Shaping a minibinder against a DUF736 protein

The starting design is a 74-residue minibinder that lays two helices and an N-terminal loop against a DUF736 domain-containing protein from Nitrobacteraceae.

Target sequence: MIIGNFTYDKKADTYAGDITTLTFQRGEVQIRPAEKTGAAKEPDYRIVTQTPNGTVEFGAAWDRKSEAGKSFLSVQIDDPALGEPLNAALFVTENGKGATLIWSRYKKKTVSD

Starting design: NNNPYDISDELMERMLQALRRQLAQLQRILREGRGLSGARRRQLRAQIRQVRRYVRLFEEEVRIRRRRRARANQ

Predicted complex (target, then binder):
């Protein structure tokens, strides 16, 4: 399901918007380019929100390409208040000025071998 | 795992099903809504168009992934 809507700023390479589910709601969410440290598999983006006590990071994202050839971000969000990490996909809208965050419940079965 | 940052085939299919459920819910609200304003009805129609676009996008991706798996199992 769609759980978030973002505006994309090409100059800053930054997505800004909100994330809303039944029990999780965050305004002023930004997906910002991550600083590169040289570590393996480091994220391409950090996900932050603004609070009265400052900026809080609560997720990360990676540039991916789908098998159909569409670019998207693989998104992971985590917080002590979540029962488990939230995994989602962010796809740019057709006009290129926005992006939509899509989520579904996933439970990996033990037969993944 | 081989793709720690990828969305698995199973998760991609579950996202498609979730989008289809969301589309059906929006269509039901619009069809069965009583006392909805004109502005609210226009908002619902816009949401339906957006979700339909993502349903089509995910249907294409899932179809491709299923074909890859089917060929790998031959």
């Amino acid at each position: 399901m769609i759980i978030g809507n973002f505006t994309y700023d090409k100059k800053a390479d930054t997505y800004a918007g909100d994330i809303t589910t039944l029990t999780f709601q965050r305004g002023e969410v930004q997906i910002r380019p991550a600083e590169k440290t040289g570590a393996a598999k480091e994220p391409d983006y950090r996900i932050v929100t603004q609070t009265p006590n400052g900026t809080v990071e609560f997720g990360a994202a990676w540039d991916r390409k789908s098998e159909a050839g569409k670019s998207f971000l693989s998104v992971q969000i985590d917080d002590p208040a979540l029962g488990e990490p939230l995994n989602a996909a962010l796809f740019v809208t057709e006009n290129g000025k926005g992006a939509t965050l899509i989520w579904s419940r996933y439970k990996k079965k033990t037969v993944s071998d | 795992n081989n793709n720690p940052y990828d969305i698995s085939d199973e998760l991609m299919e579950r996202m498609l099903q979730a989008l289809r459920r969301q589309l059906a819910q929006l269509q039901r609200i619009l069809r069965e809504g009583r006392g909805l304003s004109g502005a609210r009805r226009r908002q619902l129609r816009a949401q339906i168009r957006q979700v339909r676009r993502y349903v089509r996008l995910f249907e294409e991706e899932v179809r491709i992934r299923r074909r890859r798996r089917a060929r790998a199992n031959q």

The binder's loop runs past the target's Trp62, Arg64 and Phe72. Its first helix rests Met15 and Leu19 against the target's Ile102 and reaches Tyr106. Its second helix covers the target's Phe91 with Tyr54, Leu57 and Phe58, then continues along the loop bearing Glu67 and Ala68.

All structures and outcomes here are computed from models of the interface, and none is measured. Each mutant is made from, and compared with, the best design so far, called the incumbent.

1. Is N3D+L11R+R14S a favourable change for binding? Yes, it is predicted to be, and this mutant becomes the incumbent. Asp3 forms a salt bridge with the target's Arg64, where asparagine had no lasting partner. Arg11 keeps leucine's contact with the target's Tyr106 and adds a hydrogen bond to the backbone of Asn87. Ser14 gives up arginine's contact with Tyr106 but hydrogen-bonds to the target's Ser104 and the backbone of Arg105. The three substitutions arrive together, so none can claim the credit.

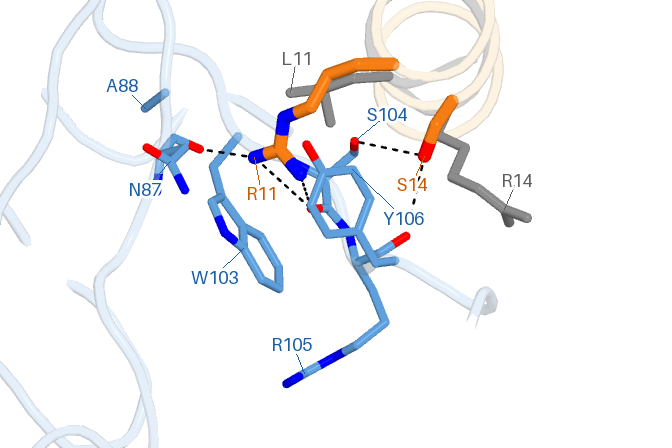
L11R and R14S near the target's Asn87 and Ser104 to Tyr106, with old side chains gray, new ones orange and target residues blue. The close-ups each come from a single predicted structure, whose polar contacts are dashed; some don't hold up in repeat predictions, and the text doesn't count them.

2. Is binding impaired by N2V+L57F+E61P? Yes, severely, according to the prediction, which cannot place this mutant on the target with confidence. The incumbent's Glu61 hydrogen-bonds to the target's Ser66 and the backbone of Glu67 and Ala68. Proline cannot make those bonds and tends to break helices, so it is a plausible culprit, though the other substitutions may contribute.

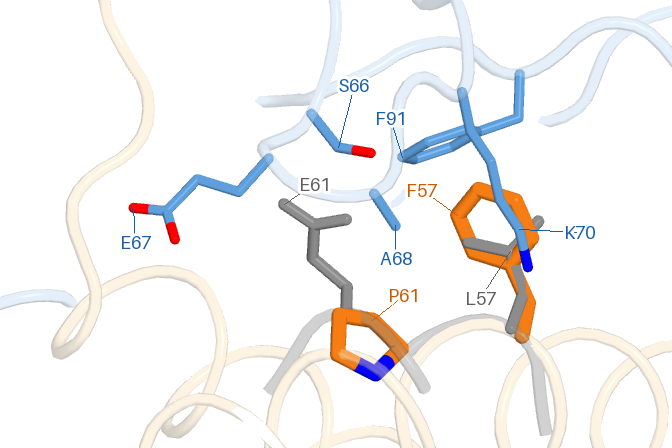
E61P and L57F beside the target's Ser66, Glu67, Ala68 and Phe91.

3. What would you expect from L57F alone? Expect weaker binding. Both leucine and phenylalanine meet the target's Phe91, so the contacts do not explain the loss, although the ring may be too bulky here. The second helix keeps Leu57.

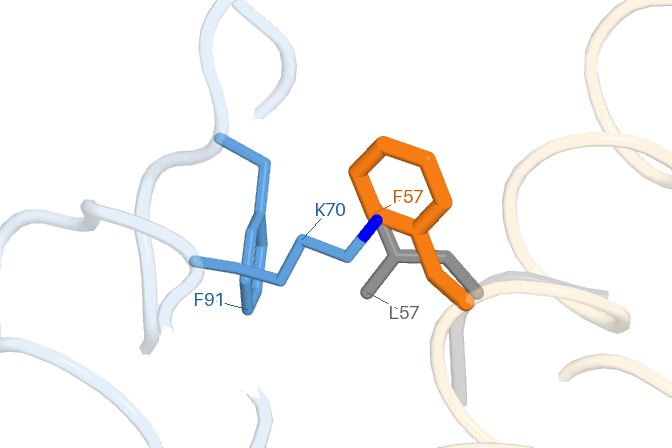
L57F with the target's Lys70 and Phe91.

4. How does D9K compare with the incumbent? Binding is likely impaired. Asp9, in the first helix, sits near the target's like-charged Glu67, so reversing its charge looks attractive. Yet lysine finds no stable partner, and the binder's Arg11 loses its hydrogen bond to the target's Asn87. Removing an apparent repulsion need not create an attraction, and Asp9 stays.

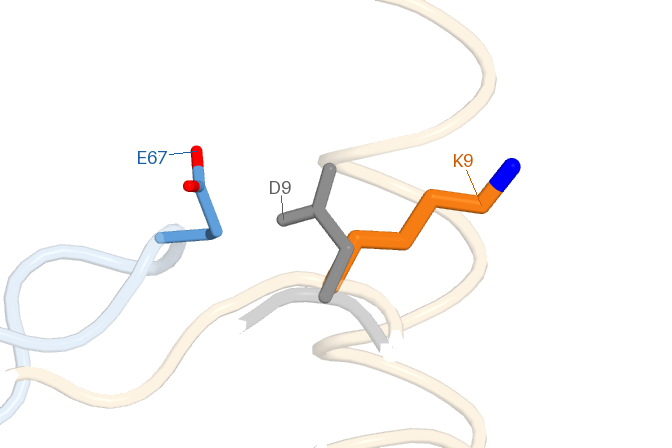
D9K and the target's Glu67.

5. Does Y5M make a better or a worse binder? Neither; predicted binding stays comparable, and the incumbent stands. Like tyrosine, methionine leans on the target's Trp62 while its backbone hydrogen-bonds to Ser74. This loop position apparently does not need an aromatic ring for either job.

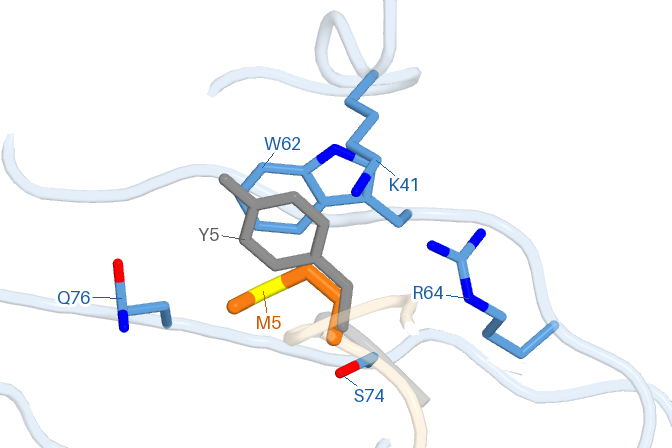
Y5M among the target's Lys41, Trp62, Arg64 and Ser74.

6. Does I7W help the binder hold the target? Yes, predicted binding goes up greatly, making this the new incumbent. Isoleucine reaches only the target's Phe72, whereas tryptophan spreads across Phe72, Ser74, Ala88 and Ala89 and hydrogen-bonds to Ser74. Those small side chains probably leave room on the strands for a broad ring, whose NH suits the serine. The binder's Pro4 also settles against the target's Trp62.

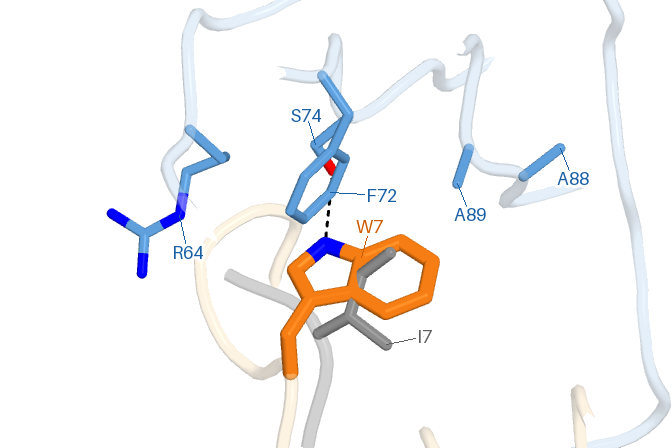
I7W with the target's Phe72, Ser74, Ala88 and Ala89.

7. Would I64L be favourable? No, it is predicted to be strongly unfavourable, and Ile64 stays. Either side chain on the second helix touches the target's Glu67 and Ala68, so the local contacts offer no explanation. Farther away, the binder's loop gains contacts while its Ser14, Gln50 and Leu57 lose their links to the target's Ser104, Asn5 and Phe91, respectively. The whole binder may sit differently.

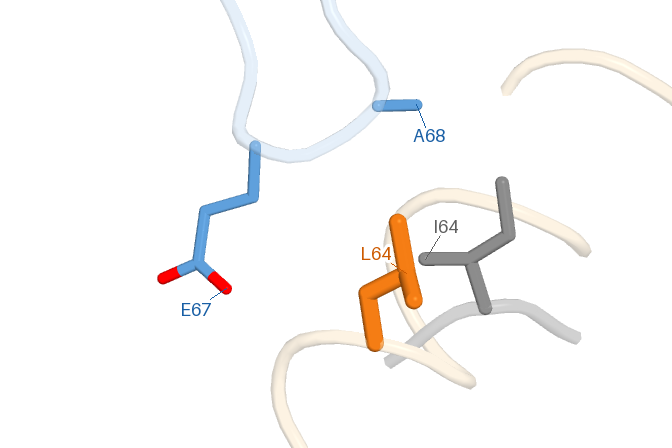
I64L against the target's Glu67 and Ala68.

8. Does N2Q+Y5R+M15Y impair binding? Yes, the model has it greatly impaired, so the incumbent remains. Gln2 drops asparagine's contacts with the target's Gln76 and Asn87. Arg5 still meets the target's Trp62 but no longer nestles against Lys41 and Arg64, which share its positive charge. Tyr15 keeps methionine's neighbours, the target's Ile102 to Ser104, and adds a hydrogen bond to the Asn87 backbone. That bond does not rescue the mutant, and the blame cannot be divided.

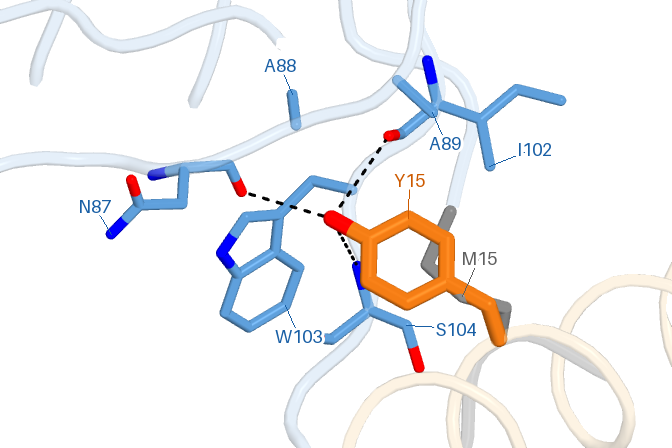
M15Y near the target's Asn87, Ile102, Trp103 and Ser104.

9. What should we expect of F58M? Probably weaker binding. Methionine still reaches the target's Phe91 from the second helix, but a flexible chain may cover that aromatic surface less well than a rigid ring. The neighbouring Leu57 also loses touch with the target's Lys70. Phe58 is retained.

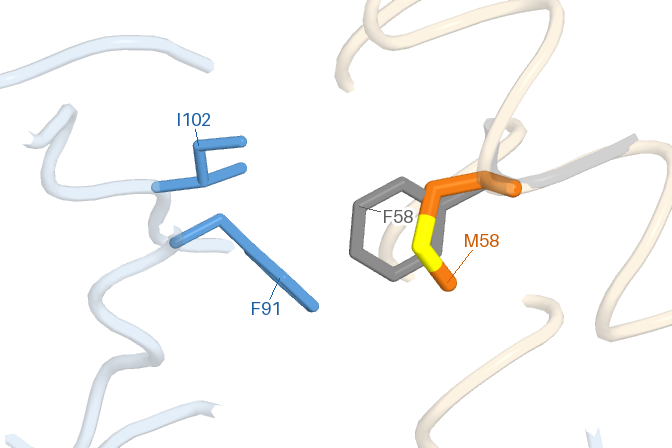
F58M with the target's Phe91 and Ile102.

10. Where does R65Y stand relative to the incumbent? Its binding is likely poorer, so Arg65 is kept. Arginine forms a salt bridge with the target's Glu67, while uncharged tyrosine makes no lasting contact. The binder's Glu61 and Arg68 also fit less closely against that loop, suggesting that the charge pair helps hold this end of the helix down.

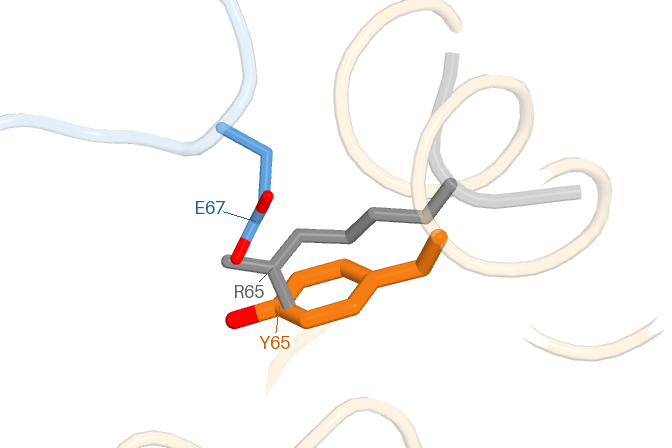
R65Y and the target's Glu67.

11. Is the binder better or worse for R11G+M12F+I64L? Neither; it is modelled as comparable, and the incumbent stays. Gly11 only grazes the target's Tyr106, on which arginine rested. Phe12 takes over methionine's contact with the target's Phe72, and Leu64 touches Ala68 but no longer Glu67. Since I64L alone is predicted to be very costly, its effect seems to depend on context, though the contacts do not show what offsets it here.

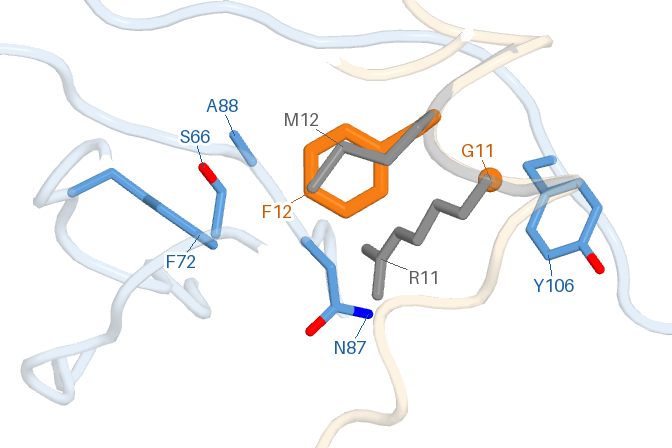
R11G and M12F near the target's Phe72, Asn87 and Tyr106.

12. Does R68P strengthen binding? No, the mutant is predicted to bind worse and is set aside. Proline forfeits Arg68's salt bridge to the target's Glu67, and the bridge from the binder's Arg65 disappears too. Both the missing charge and a distorted second helix could be responsible.

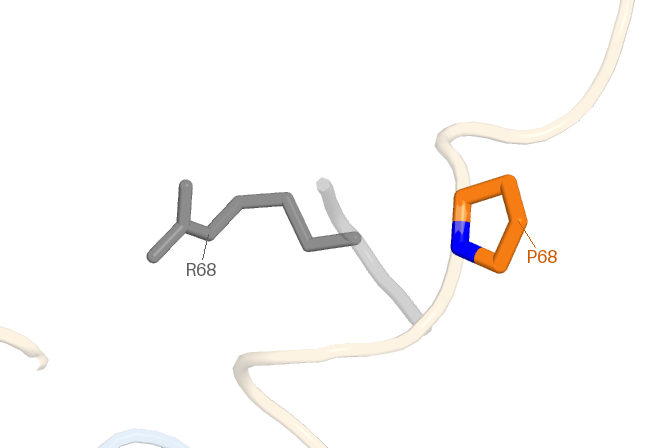
R68P, with the old binder laid onto the new pose and no target residue close enough to draw.

13. Is W7I+S14R+R52Q a favourable combination? No, the prediction is heavily against it, and the incumbent holds. Ile7 retreats to the target's Phe72 alone, giving up tryptophan's wider coverage and its hydrogen bond to Ser74. Arg14 merely brushes the target's Ser104, to which serine was bonded, and position 52 has no stable contact either way. Given the earlier result for I7W alone, losing the tryptophan probably accounts for much of the drop.

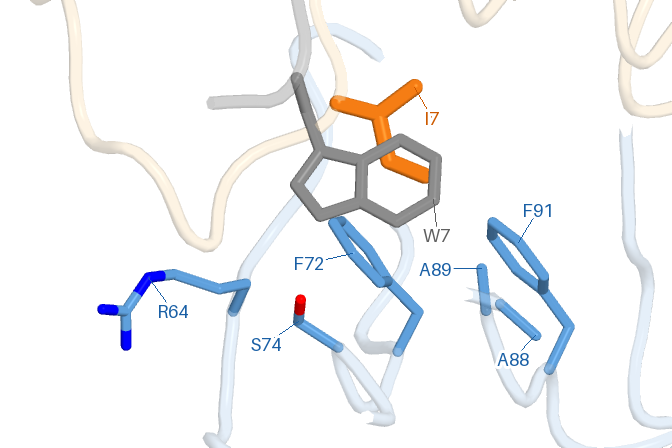
W7I with the target's Phe72, Ser74, Ala88 and Ala89.

14. Is binding harmed by L19V? No, it is predicted to be preserved, and without a gain Leu19 stays. Leucine reaches from the first helix to the target's Met1 and Ile102, which the shorter valine hardly meets. Either that packing contributes little, or new contacts elsewhere, including some at the binder's N-terminus, make up for it.

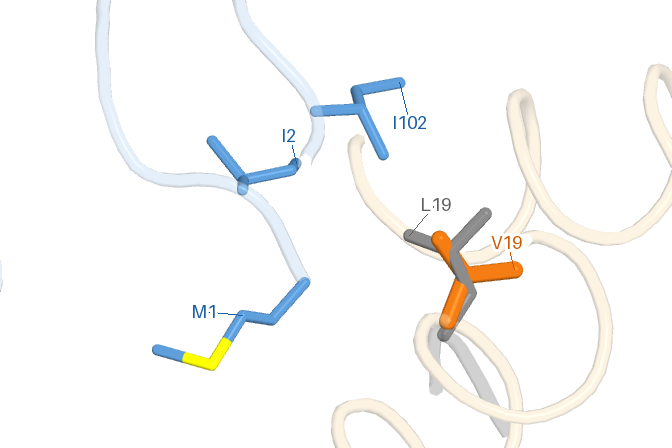
L19V near the target's Met1, Ile2 and Ile102.

15. What would you expect if R53F were applied? Expect stronger binding; this mutant becomes the incumbent. Arg53, in the second helix, pairs with the target's Glu94 in the starting design but has no dependable partner by this stage. Phenylalanine lies against the target's Thr93 and Glu94, and the binder's Tyr54 gains a hydrogen bond to the backbone of Val92. A flat ring may cover this loop more steadily than a mobile charged chain.

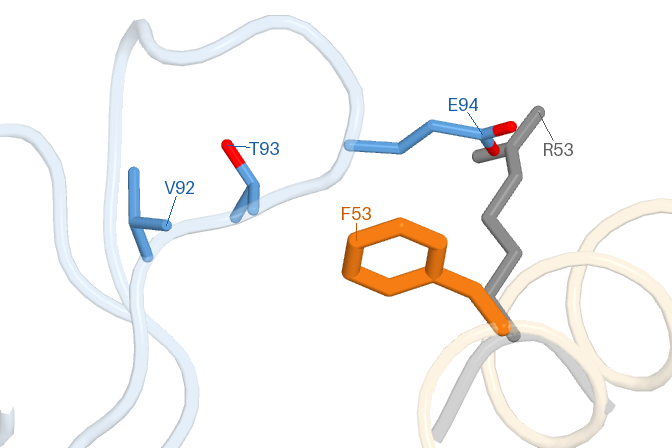
R53F beside the target's Val92, Thr93 and Glu94.

16. How does D3F fare against the incumbent? Binding is likely impaired, and Asp3 is kept. Phenylalanine rests on the target's Lys41 and Trp62, but cannot reproduce aspartate's salt bridge to Arg64 or hydrogen bond to Ser74. The binder's first two residues lose their contacts as well, so the acid seems to anchor the loop.

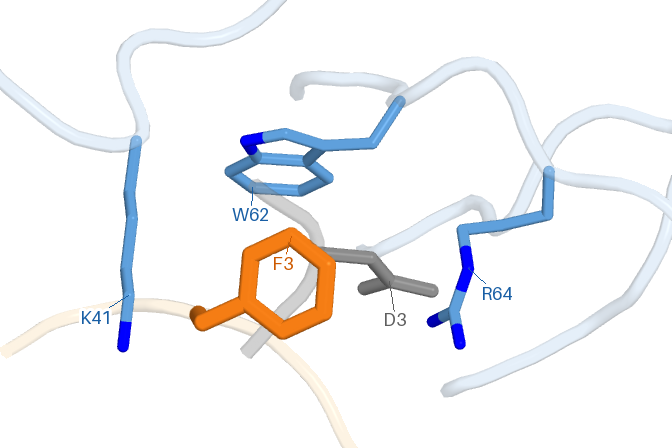
D3F near the target's Lys41, Trp62 and Arg64, with the old binder laid onto the new pose.

17. Does F53Y yield a better or a worse binder? Neither; computed binding is comparable, and Phe53 stays. Tyrosine keeps the contact with the target's Glu94, though not with Thr93, and its hydroxyl finds no hydrogen bond. The ring shared by the two residues appears to be what counts.

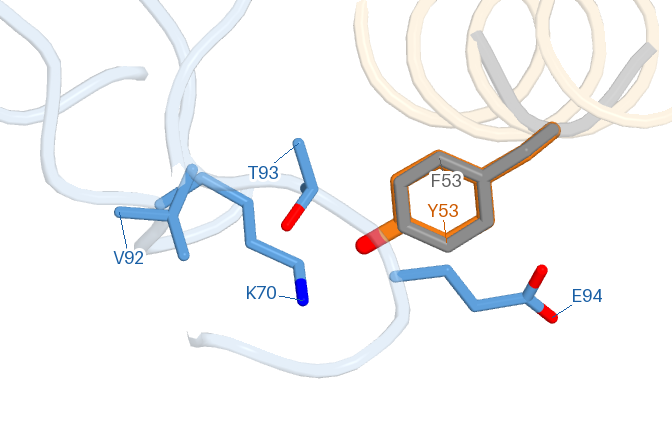
F53Y with the target's Val92, Thr93 and Glu94.

The best design overall carries N3D+I7W+L11R+R14S+R53F. It has a confidently modelled interface and is predicted to bind far better than the start.

Final design: NNDPYDWSDERMESMLQALRRQLAQLQRILREGRGLSGARRRQLRAQIRQVRFYVRLFEEEVRIRRRRRARANQ

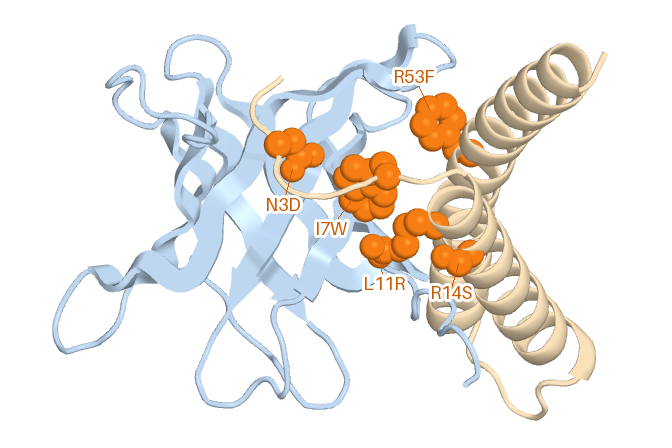
The whole final complex, with the target pale blue, the binder pale orange and side chains that differ from the start as orange spheres.

What does this target want from a binder? Above all, the predictions favour tryptophan at binder position 7, spanning the target's Phe72, Ala88 and Ala89 and bonding to Ser74. They also favour an acid at position 3 for the target's Arg64, and an aromatic ring at 53 for its Thr93–Glu94 loop. Arg11 and Ser14 supply hydrogen bonds around the target's Ser104, although neither is tested alone.

Along the second helix, the predictions favour Leu57 and Phe58 over the target's Phe91, and Ile64, Arg65 and Arg68 around its Glu67. The binder's Tyr54, Glu61 and Met15 are also closely engaged, but the first is never varied and the others change only in combinations. Methionine at 5, valine at 19 and tyrosine at 53 appear tolerated. The models argue against prolines in the second helix, removing the charges that pair with the target's Arg64 and Glu67, and lysine at 9. They also warn against assuming that a swap between hydrophobic side chains is harmless just because it touches the same neighbours.